# Fitting a minibinder helix to a DUF1971 domain

This site on a DUF1971 domain-containing protein from Actinomycetota posed a mixed chemical problem. Nonpolar side chains lay alongside arginines and loop backbone, so a binder had to cover greasy surface without leaving nearby charges and polar groups short of partners.

Target sequence: MELPEGLTLQRTTPTFDETTVPAALRKAHLVADGVWGRLVVASGSVGFVFDDDPDAVRTVSAGESQVIPPARPHHLVVDGPVALAVEFHR

The starting design was a 79-residue minibinder that met the site with its first helix.

Starting sequence: NQKLYPKLTEEDIEFFLMEARFKAEEVVKEARRRGLDVKKAERMAEEFLKELKRELREQRVDNHEEPVKRFKKEVLSSQ

Structure prediction before any mutation:
Amino acid sequence: MELPEGLTLQRTTPTFDETTVPAALRKAHLVADGVWGRLVVASGSVGFVFDDDPDAVRTVSAGESQVIPPARPHHLVVDGPVALAVEFHR
Amino acid sequence: NQKLYPKLTEEDIEFFLMEARFKAEEVVKEARRRGLDVKKAERMAEEFLKELKRELREQRVDNHEEPVKRFKKEVLSSQ
């Protein structure tokens, strides 16, 4: 899954580590309609889960990213060292 | 609604406010499409975000979902 063309980066969160990842990201939540997220992992790894497909845990590792479509519930699984941020595009 | 939710970190609060702002902006855009008073909707959005910050800090909610739904209803359904 790729970000649609023509979007503009609106915000990037601060970089979080395994102790500072907001609890909000560890619970099912969703991005606003028309807003695309991109989880970017700088070091370590994190699990990413779409809540409508809970058995499909995706490991996102250093140098990789995960696109988050608008209005689709998801959460992170943080069980080890990581440095990550979330970008918001629209 | 009378229960106290777990305390959120400042990172949690700022993350929920960031997401809520995007959602509030979409509500204002919809108000514009419907021909509603856009400046009023914008003022309502700013007051909503201020109140949401207080609600999160005071542990009256633990996310933005129900507050955003109430805000949307107030802007779009009660005008």

All structures and binding effects described here were computed, and experiments would be needed to confirm them.

## Round 1: Met18 to Ile

The first substitution changed binder Met18 to Ile. The methionine had rested against target Arg11, Thr13 and Phe88.

The variant was a better predicted binder and became the running best. Ile18 kept Arg11 and Phe88 but let go of Thr13. Elsewhere, binder Glu14 gained a salt bridge to target Arg11, and binder Asp12 stopped packing against target Ala23. The shorter, stiffer side chain may have left the arginine better placed to pair.

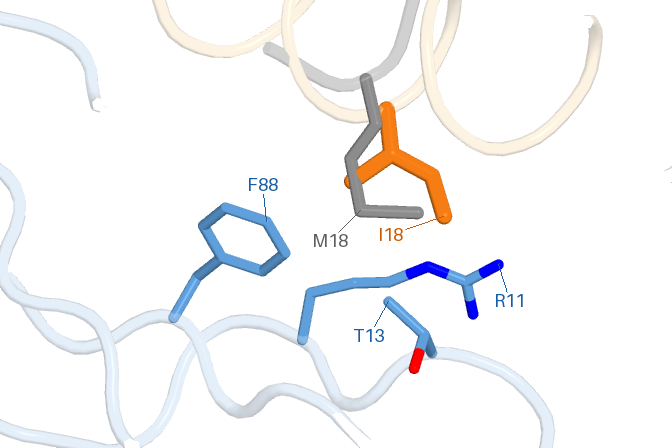
Met18 to Ile, with the old side chain in gray, the new one in orange, and target Arg11, Thr13 and Phe88 in blue. Here and below, any dashes link polar atoms that lie close in one sampled model; the discussion ignores those that don't recur across predictions.

## Round 2: Phe22 to Thr

Binder Phe22, whose ring lay among target Gln10, Arg11, Val35, Phe88 and Arg90, was changed to Thr.

Predicted binding was greatly reduced, and Phe22 stayed. The variant could not be placed reliably on the target. Threonine was probably too small to cover the surface that the ring had spanned.

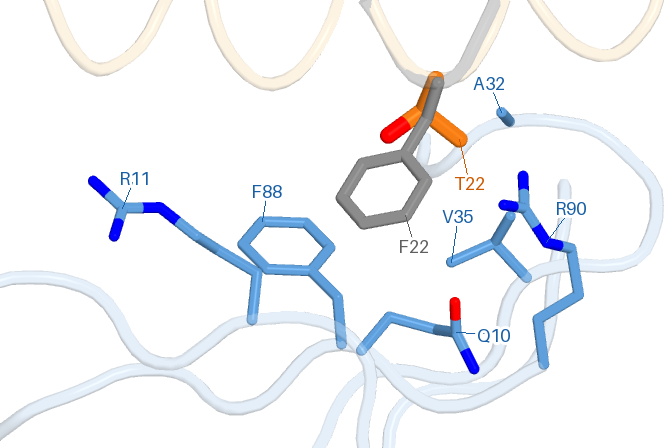
Phe22 to Thr, overlaid on the earlier pose, with target Gln10, Arg11, Val35, Phe88 and Arg90.

## Round 3: Glu26 to Asn

Binder Glu26 had formed a salt bridge with target Arg90 and was changed to Asn.

This was predicted to improve binding greatly, and it was carried forward. Asn26 hydrogen-bonded to both Arg90 and the backbone of target Asp33. An amide can donate as well as accept hydrogen bonds, and a neutral group may have sat more comfortably than a carboxylate near Asp33.

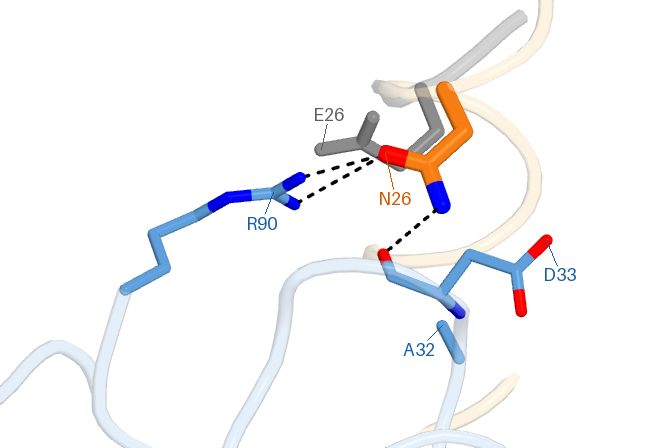
Glu26 to Asn beside target Ala32, Asp33 and Arg90.

## Round 4: Glu11 to Lys

Changing binder Glu11 to Lys reversed the charge of a residue that touched target Phe16 and Thr20.

The result was a poorer predicted binder and was set aside. Lys11 kept only Phe16. Binder Phe22 lost contact with target Arg11, although binder Lys23 gained a hydrogen bond to the backbone of target Leu30. Added positive charge may have been unwelcome on a helix facing arginines.

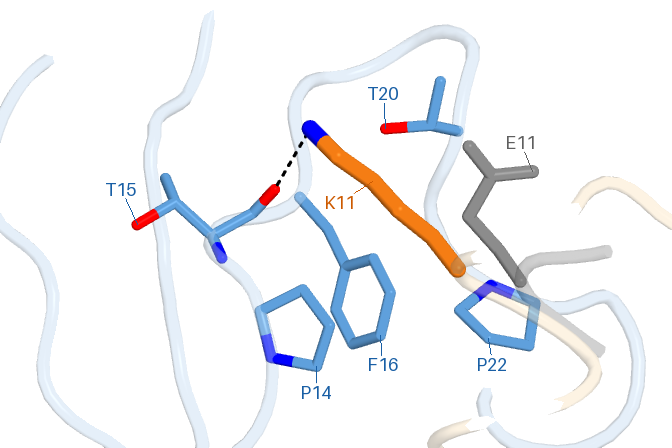
Glu11 to Lys near target Pro14, Phe16 and Thr20.

## Round 5: Glu19 to Arg

Binder Glu19, which lay against target Phe88, was changed to Arg.

The substitution was predicted to impair binding severely and was dropped. No dependable bound arrangement emerged. A longer, oppositely charged side chain may not have fitted in the middle of the interface, but size and charge could not be separated.

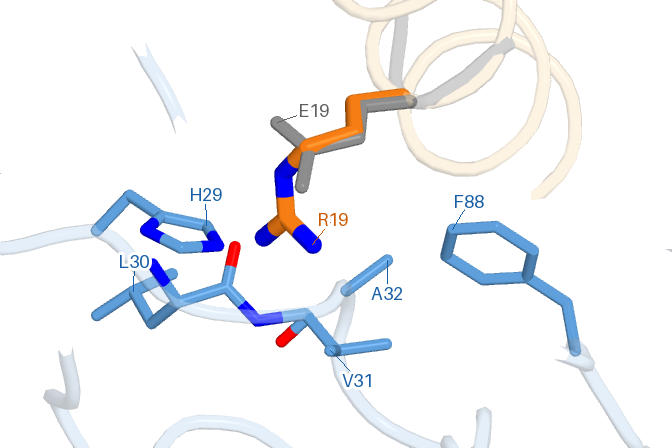
Glu19 to Arg, superposed on the earlier pose, with target His29, Leu30, Val31, Ala32 and Phe88.

## Round 6: Phe16 to His

The binder's own Phe16, in contact with target Ala24, was changed to His.

Predicted binding was improved, and His16 joined the running best. The histidine only grazed Ala24. Binder Asp12 regained its packing against target Ala23 and its hydrogen bond to the Ala24 backbone, and binder Lys23 bonded to the target Leu30 backbone, while binder Phe22 lost target Arg11. A smaller, more polar ring perhaps let the neighbouring residues settle.

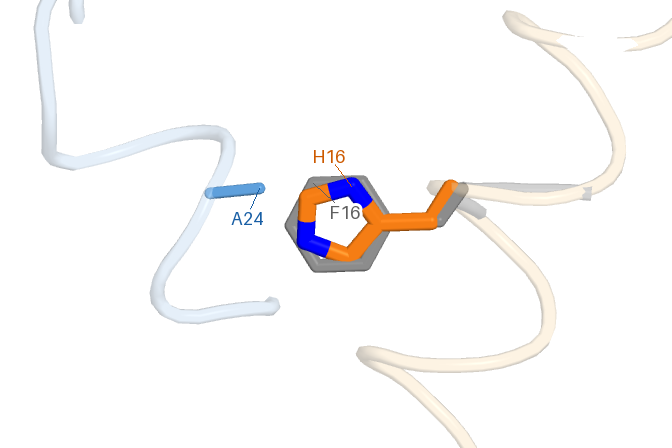
Phe16 to His next to target Ala24.

## Round 7: Phe15 to Asn

This round changed binder Phe15 to Asn. The ring had been surrounded by target Thr13, Pro22, Ala24, Leu25, His29 and Phe88.

The variant was a much poorer predicted binder and was discarded. Its position on the target was uncertain. A small amide presumably could not replace an aromatic ring in such largely nonpolar surroundings.

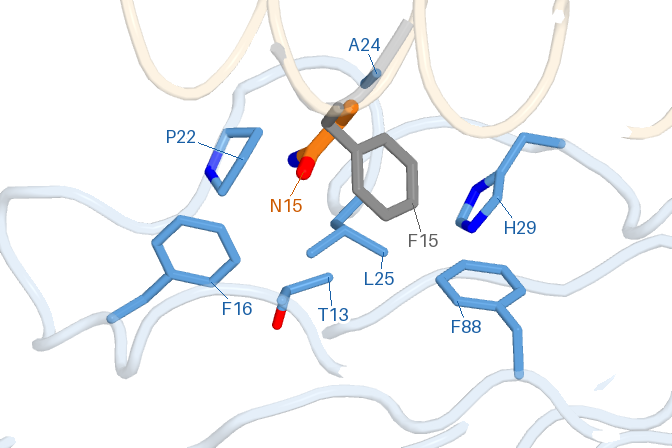
Phe15 to Asn, overlaid on the earlier pose, among target Thr13, Pro22, Ala24, Leu25, His29 and Phe88.

## Round 8: Asp12 to Ala and Phe15 to Tyr

Two binder substitutions came together, Asp12 to Ala and Phe15 to Tyr. Asp12 had touched target Pro22 and Ala23 and hydrogen-bonded to the backbone of Ala23 and Ala24, while Phe15 occupied the patch just described.

The pair was predicted to improve binding, and both were kept. Ala12 touched only Pro22, and Tyr15 touched Pro22 and Leu25. Binder Glu11 traded target Thr20 for Pro14, binder Ile18 reached target Thr13, and binder Asn26 lost its bond to target Arg90. The sparser contacts at the changed positions did not explain the gain, and neither substitution could be credited alone.

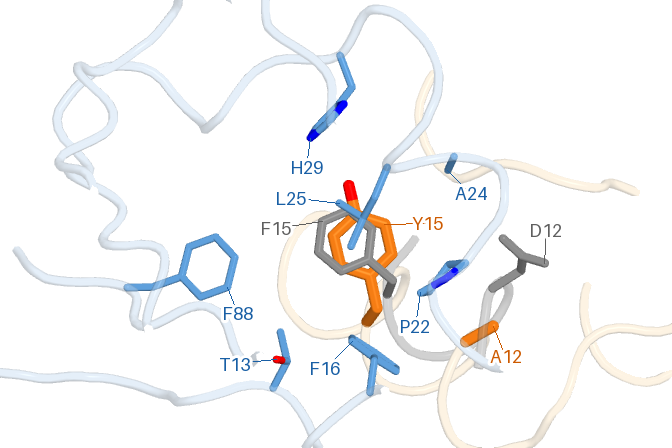
Asp12 to Ala and Phe15 to Tyr, with target Thr13, Pro22, Ala24, Leu25 and Phe88.

## Round 9: Ala12 to Leu

Binder Ala12, resting on target Pro22, was changed to Leu.

Predicted binding was sharply reduced, so alanine remained. Leu12 still touched only Pro22, and binder Glu11 lost contact with target Phe16. The extra bulk may have nudged this end of the helix away from the target loop.

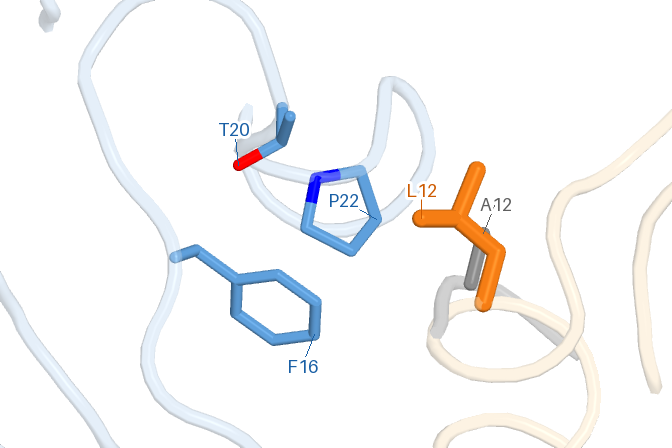
Ala12 to Leu near target Phe16, Thr20 and Pro22.

## Round 10: Lys23 to Phe

Binder Lys23 had touched target Ala32 and hydrogen-bonded to the Leu30 backbone. It was changed to Phe.

Predicted binding was essentially unchanged, and the running best kept its lysine. The ring lay against Leu30 and Ala32, and binder Asn26 recovered its bond to target Arg90. These gains plausibly offset the lost backbone hydrogen bond.

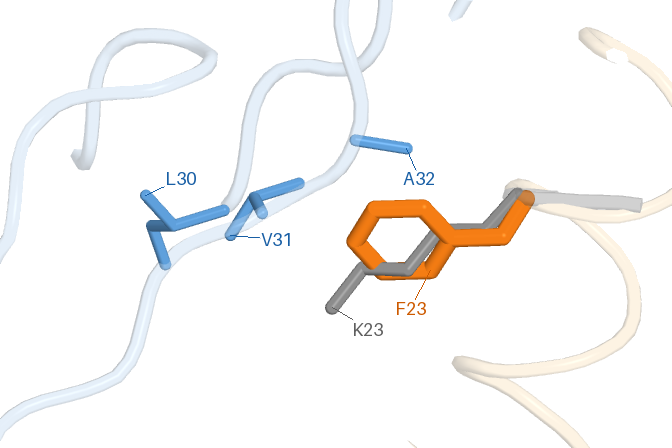
Lys23 to Phe alongside target Leu30, Val31 and Ala32.

## Round 11: Glu11 to Pro

Binder Glu11, by now against target Pro14 and Phe16, was changed to Pro.

The variant was about as good a predicted binder and was not adopted. Pro11 held the same contacts. Proline is often tolerated in the first turn of a helix, which probably applied here.

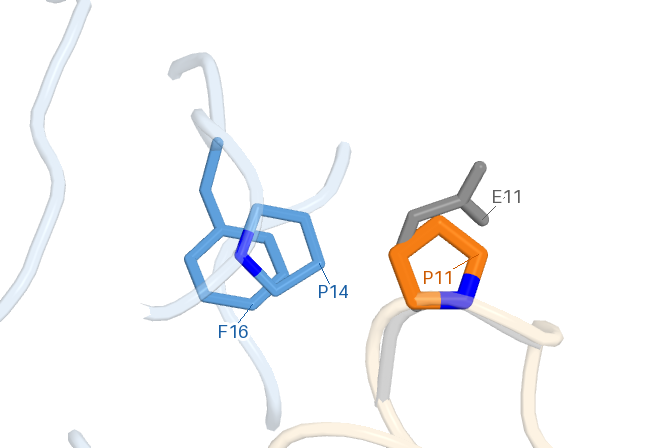
Glu11 to Pro with target Pro14 and Phe16.

## Round 12: Glu25 to Lys

Binder Glu25, the salt-bridge partner of target Arg90, was changed to Lys.

This was predicted to impair binding heavily, and Glu25 was retained. The binder had no convincing placement, most likely because an attraction to Arg90 had become a repulsion.

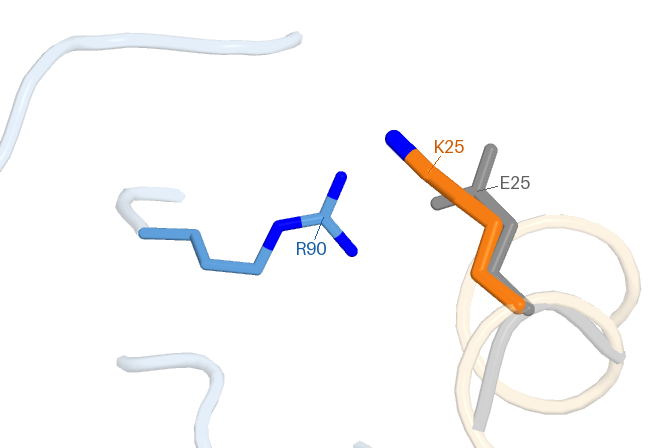
Glu25 to Lys, superposed on the earlier pose, opposite target Arg90.

## Round 13: Phe22 to Thr

Binder Phe22 to Thr was tried again in the updated running best, where the ring contacted target Gln10, Arg11, Val35, Phe88 and Arg90.

Predicted binding was reduced, though less than in round 2, and Phe22 stayed. Thr22 touched Val35 and hydrogen-bonded to Arg11. Binder Glu25 switched its salt bridge from Arg90 to Arg11, binder Arg21 leaned on Arg11, and binder Asn26 bonded to Arg90. This mostly polar rearrangement seemed to repay only part of the lost ring packing.

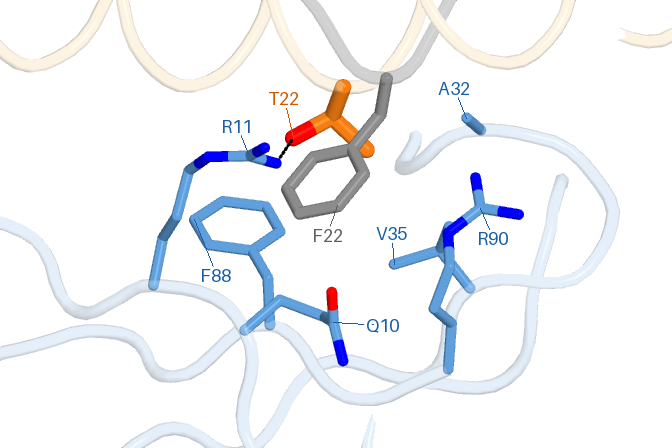
Phe22 to Thr among target Gln10, Arg11, Val35, Phe88 and Arg90.

## Round 14: Glu25 to Trp

Binder Glu25, still paired with target Arg90, was changed to Trp.

A far poorer predicted binder resulted, and it was set aside. No trustworthy complex was obtained. Tryptophan can stack on arginine, but together with the lysine result, this suggested that the position needed its negative charge.

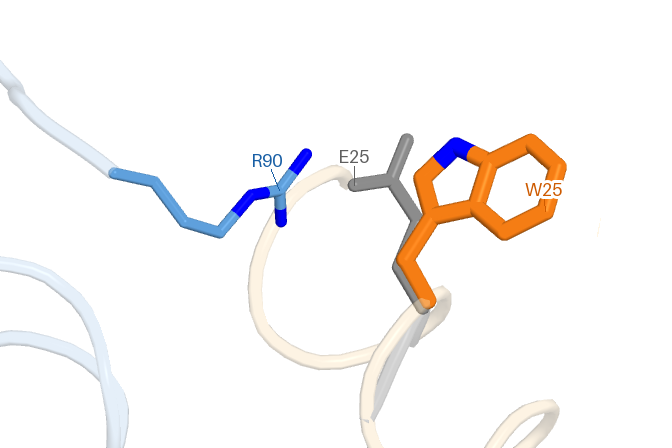
Glu25 to Trp, overlaid on the earlier pose, beside target Arg90.

## Round 15: Phe22 to Gln

Binder Phe22 was changed to Gln, putting a flexible amide where the ring had met target Gln10, Arg11, Val35, Phe88 and Arg90.

Predicted binding was greatly reduced, leaving the running best as it was. The binding geometry was unresolved. Since glutamine reaches farther than threonine, the broad nonpolar face of the ring probably mattered more than length alone.

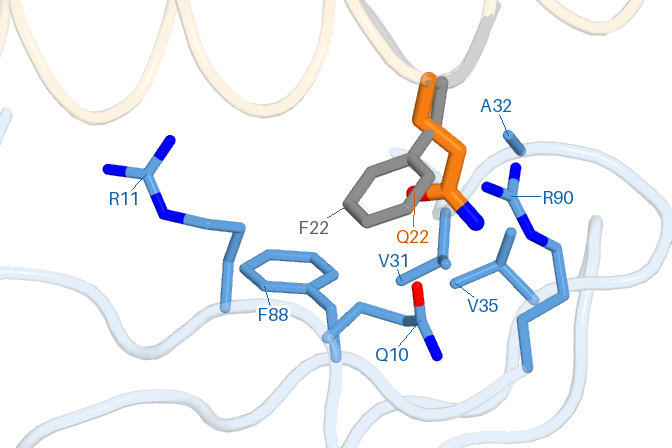
Phe22 to Gln, superposed on the earlier pose, with target Gln10, Arg11, Val35, Phe88 and Arg90.

## Round 16: Ile18 to Leu and Phe22 to Trp

This round combined binder Ile18 to Leu with Phe22 to Trp. Both original residues had touched target Arg11 and Phe88, with Ile18 also reaching Thr13, and Phe22 reaching Gln10, Val35 and Arg90.

Together they were predicted to impair binding strongly, and neither was kept. Leu18 retained only Arg11, while Trp22 held the old ring's partners except Arg11. The changed shapes may have spoiled the fit against the target strands, though either substitution could have been responsible.

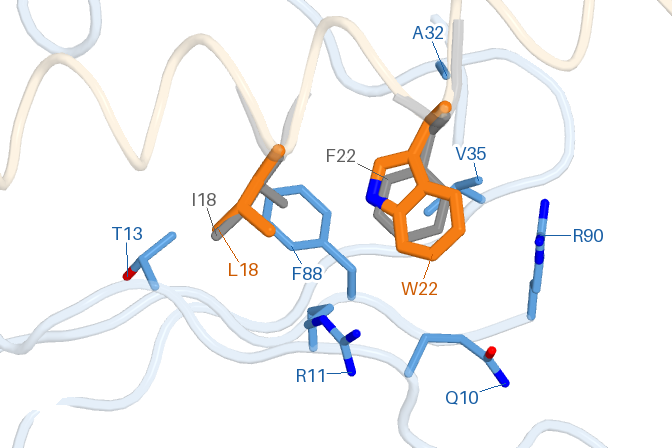
Ile18 to Leu and Phe22 to Trp, with target Gln10, Arg11, Thr13, Val35, Phe88 and Arg90.

## Round 17: Glu11 to Met

Binder Glu11, lying on target Pro14 and Phe16, was changed to Met.

Predicted binding stayed about level, and glutamate remained. Met11 kept both neighbours and added target Thr20. As with proline, losing the acid seemed to cost little, and the extra packing brought no evident benefit.

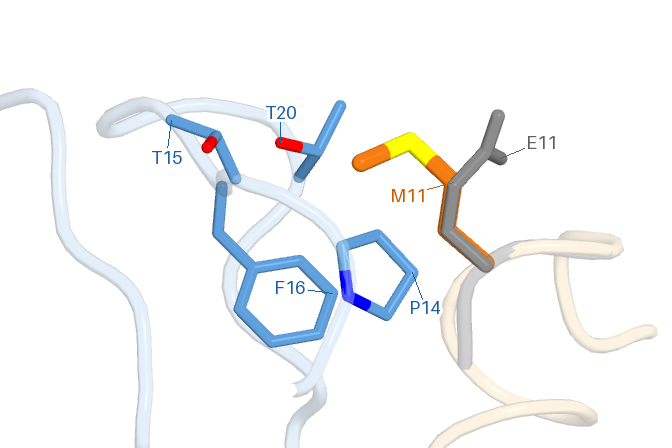
Glu11 to Met near target Pro14, Phe16 and Thr20.

## The best design and what the target favored

The best design overall came from round 8 and was a much better predicted binder than the start, with a confidently modelled interface. It carried Asp12 to Ala, Phe15 to Tyr, Phe16 to His, Met18 to Ile and Glu26 to Asn.

Final sequence: NQKLYPKLTEEAIEYHLIEARFKAENVVKEARRRGLDVKKAERMAEEFLKELKRELREQRVDNHEEPVKRFKKEVLSSQ

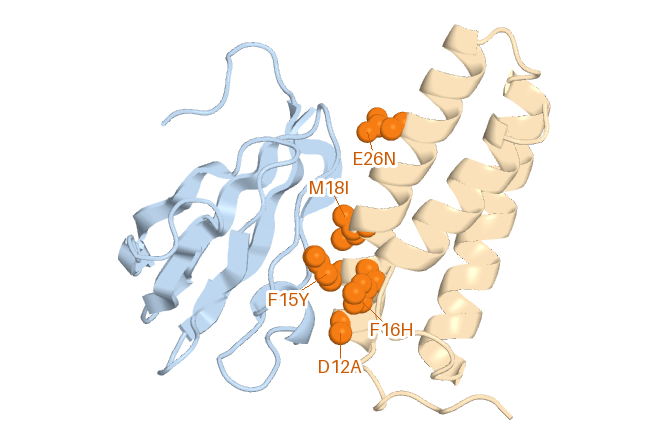
The final complex, with the target in pale blue, the binder in pale orange, and side chains that differ from the start as orange spheres.

The predictions favored a largely nonpolar stripe along the binder helix. It comprised an aromatic ring at position 15 against target Pro22 and Leu25, isoleucine at 18 over Arg11, Thr13 and Phe88, and phenylalanine at 22 against Val35, Phe88 and the flanking arginines. Smaller polar replacements for either ring fared poorly, as did the combination of Leu18 and Trp22.

Around that stripe, they favored glutamate at binder position 25 for target Arg90, and asparagine at 26 for the target Asp33 backbone. Alanine suited binder position 12, at least alongside Tyr15, and histidine was preferred to phenylalanine at 16. There was more freedom at 23, which accepted lysine or phenylalanine, and at 11, which accepted glutamate, proline or methionine. The predictions argued against leucine's bulk at 12, against giving up the acid at 25, and against positive charge at 11, 19 or 25.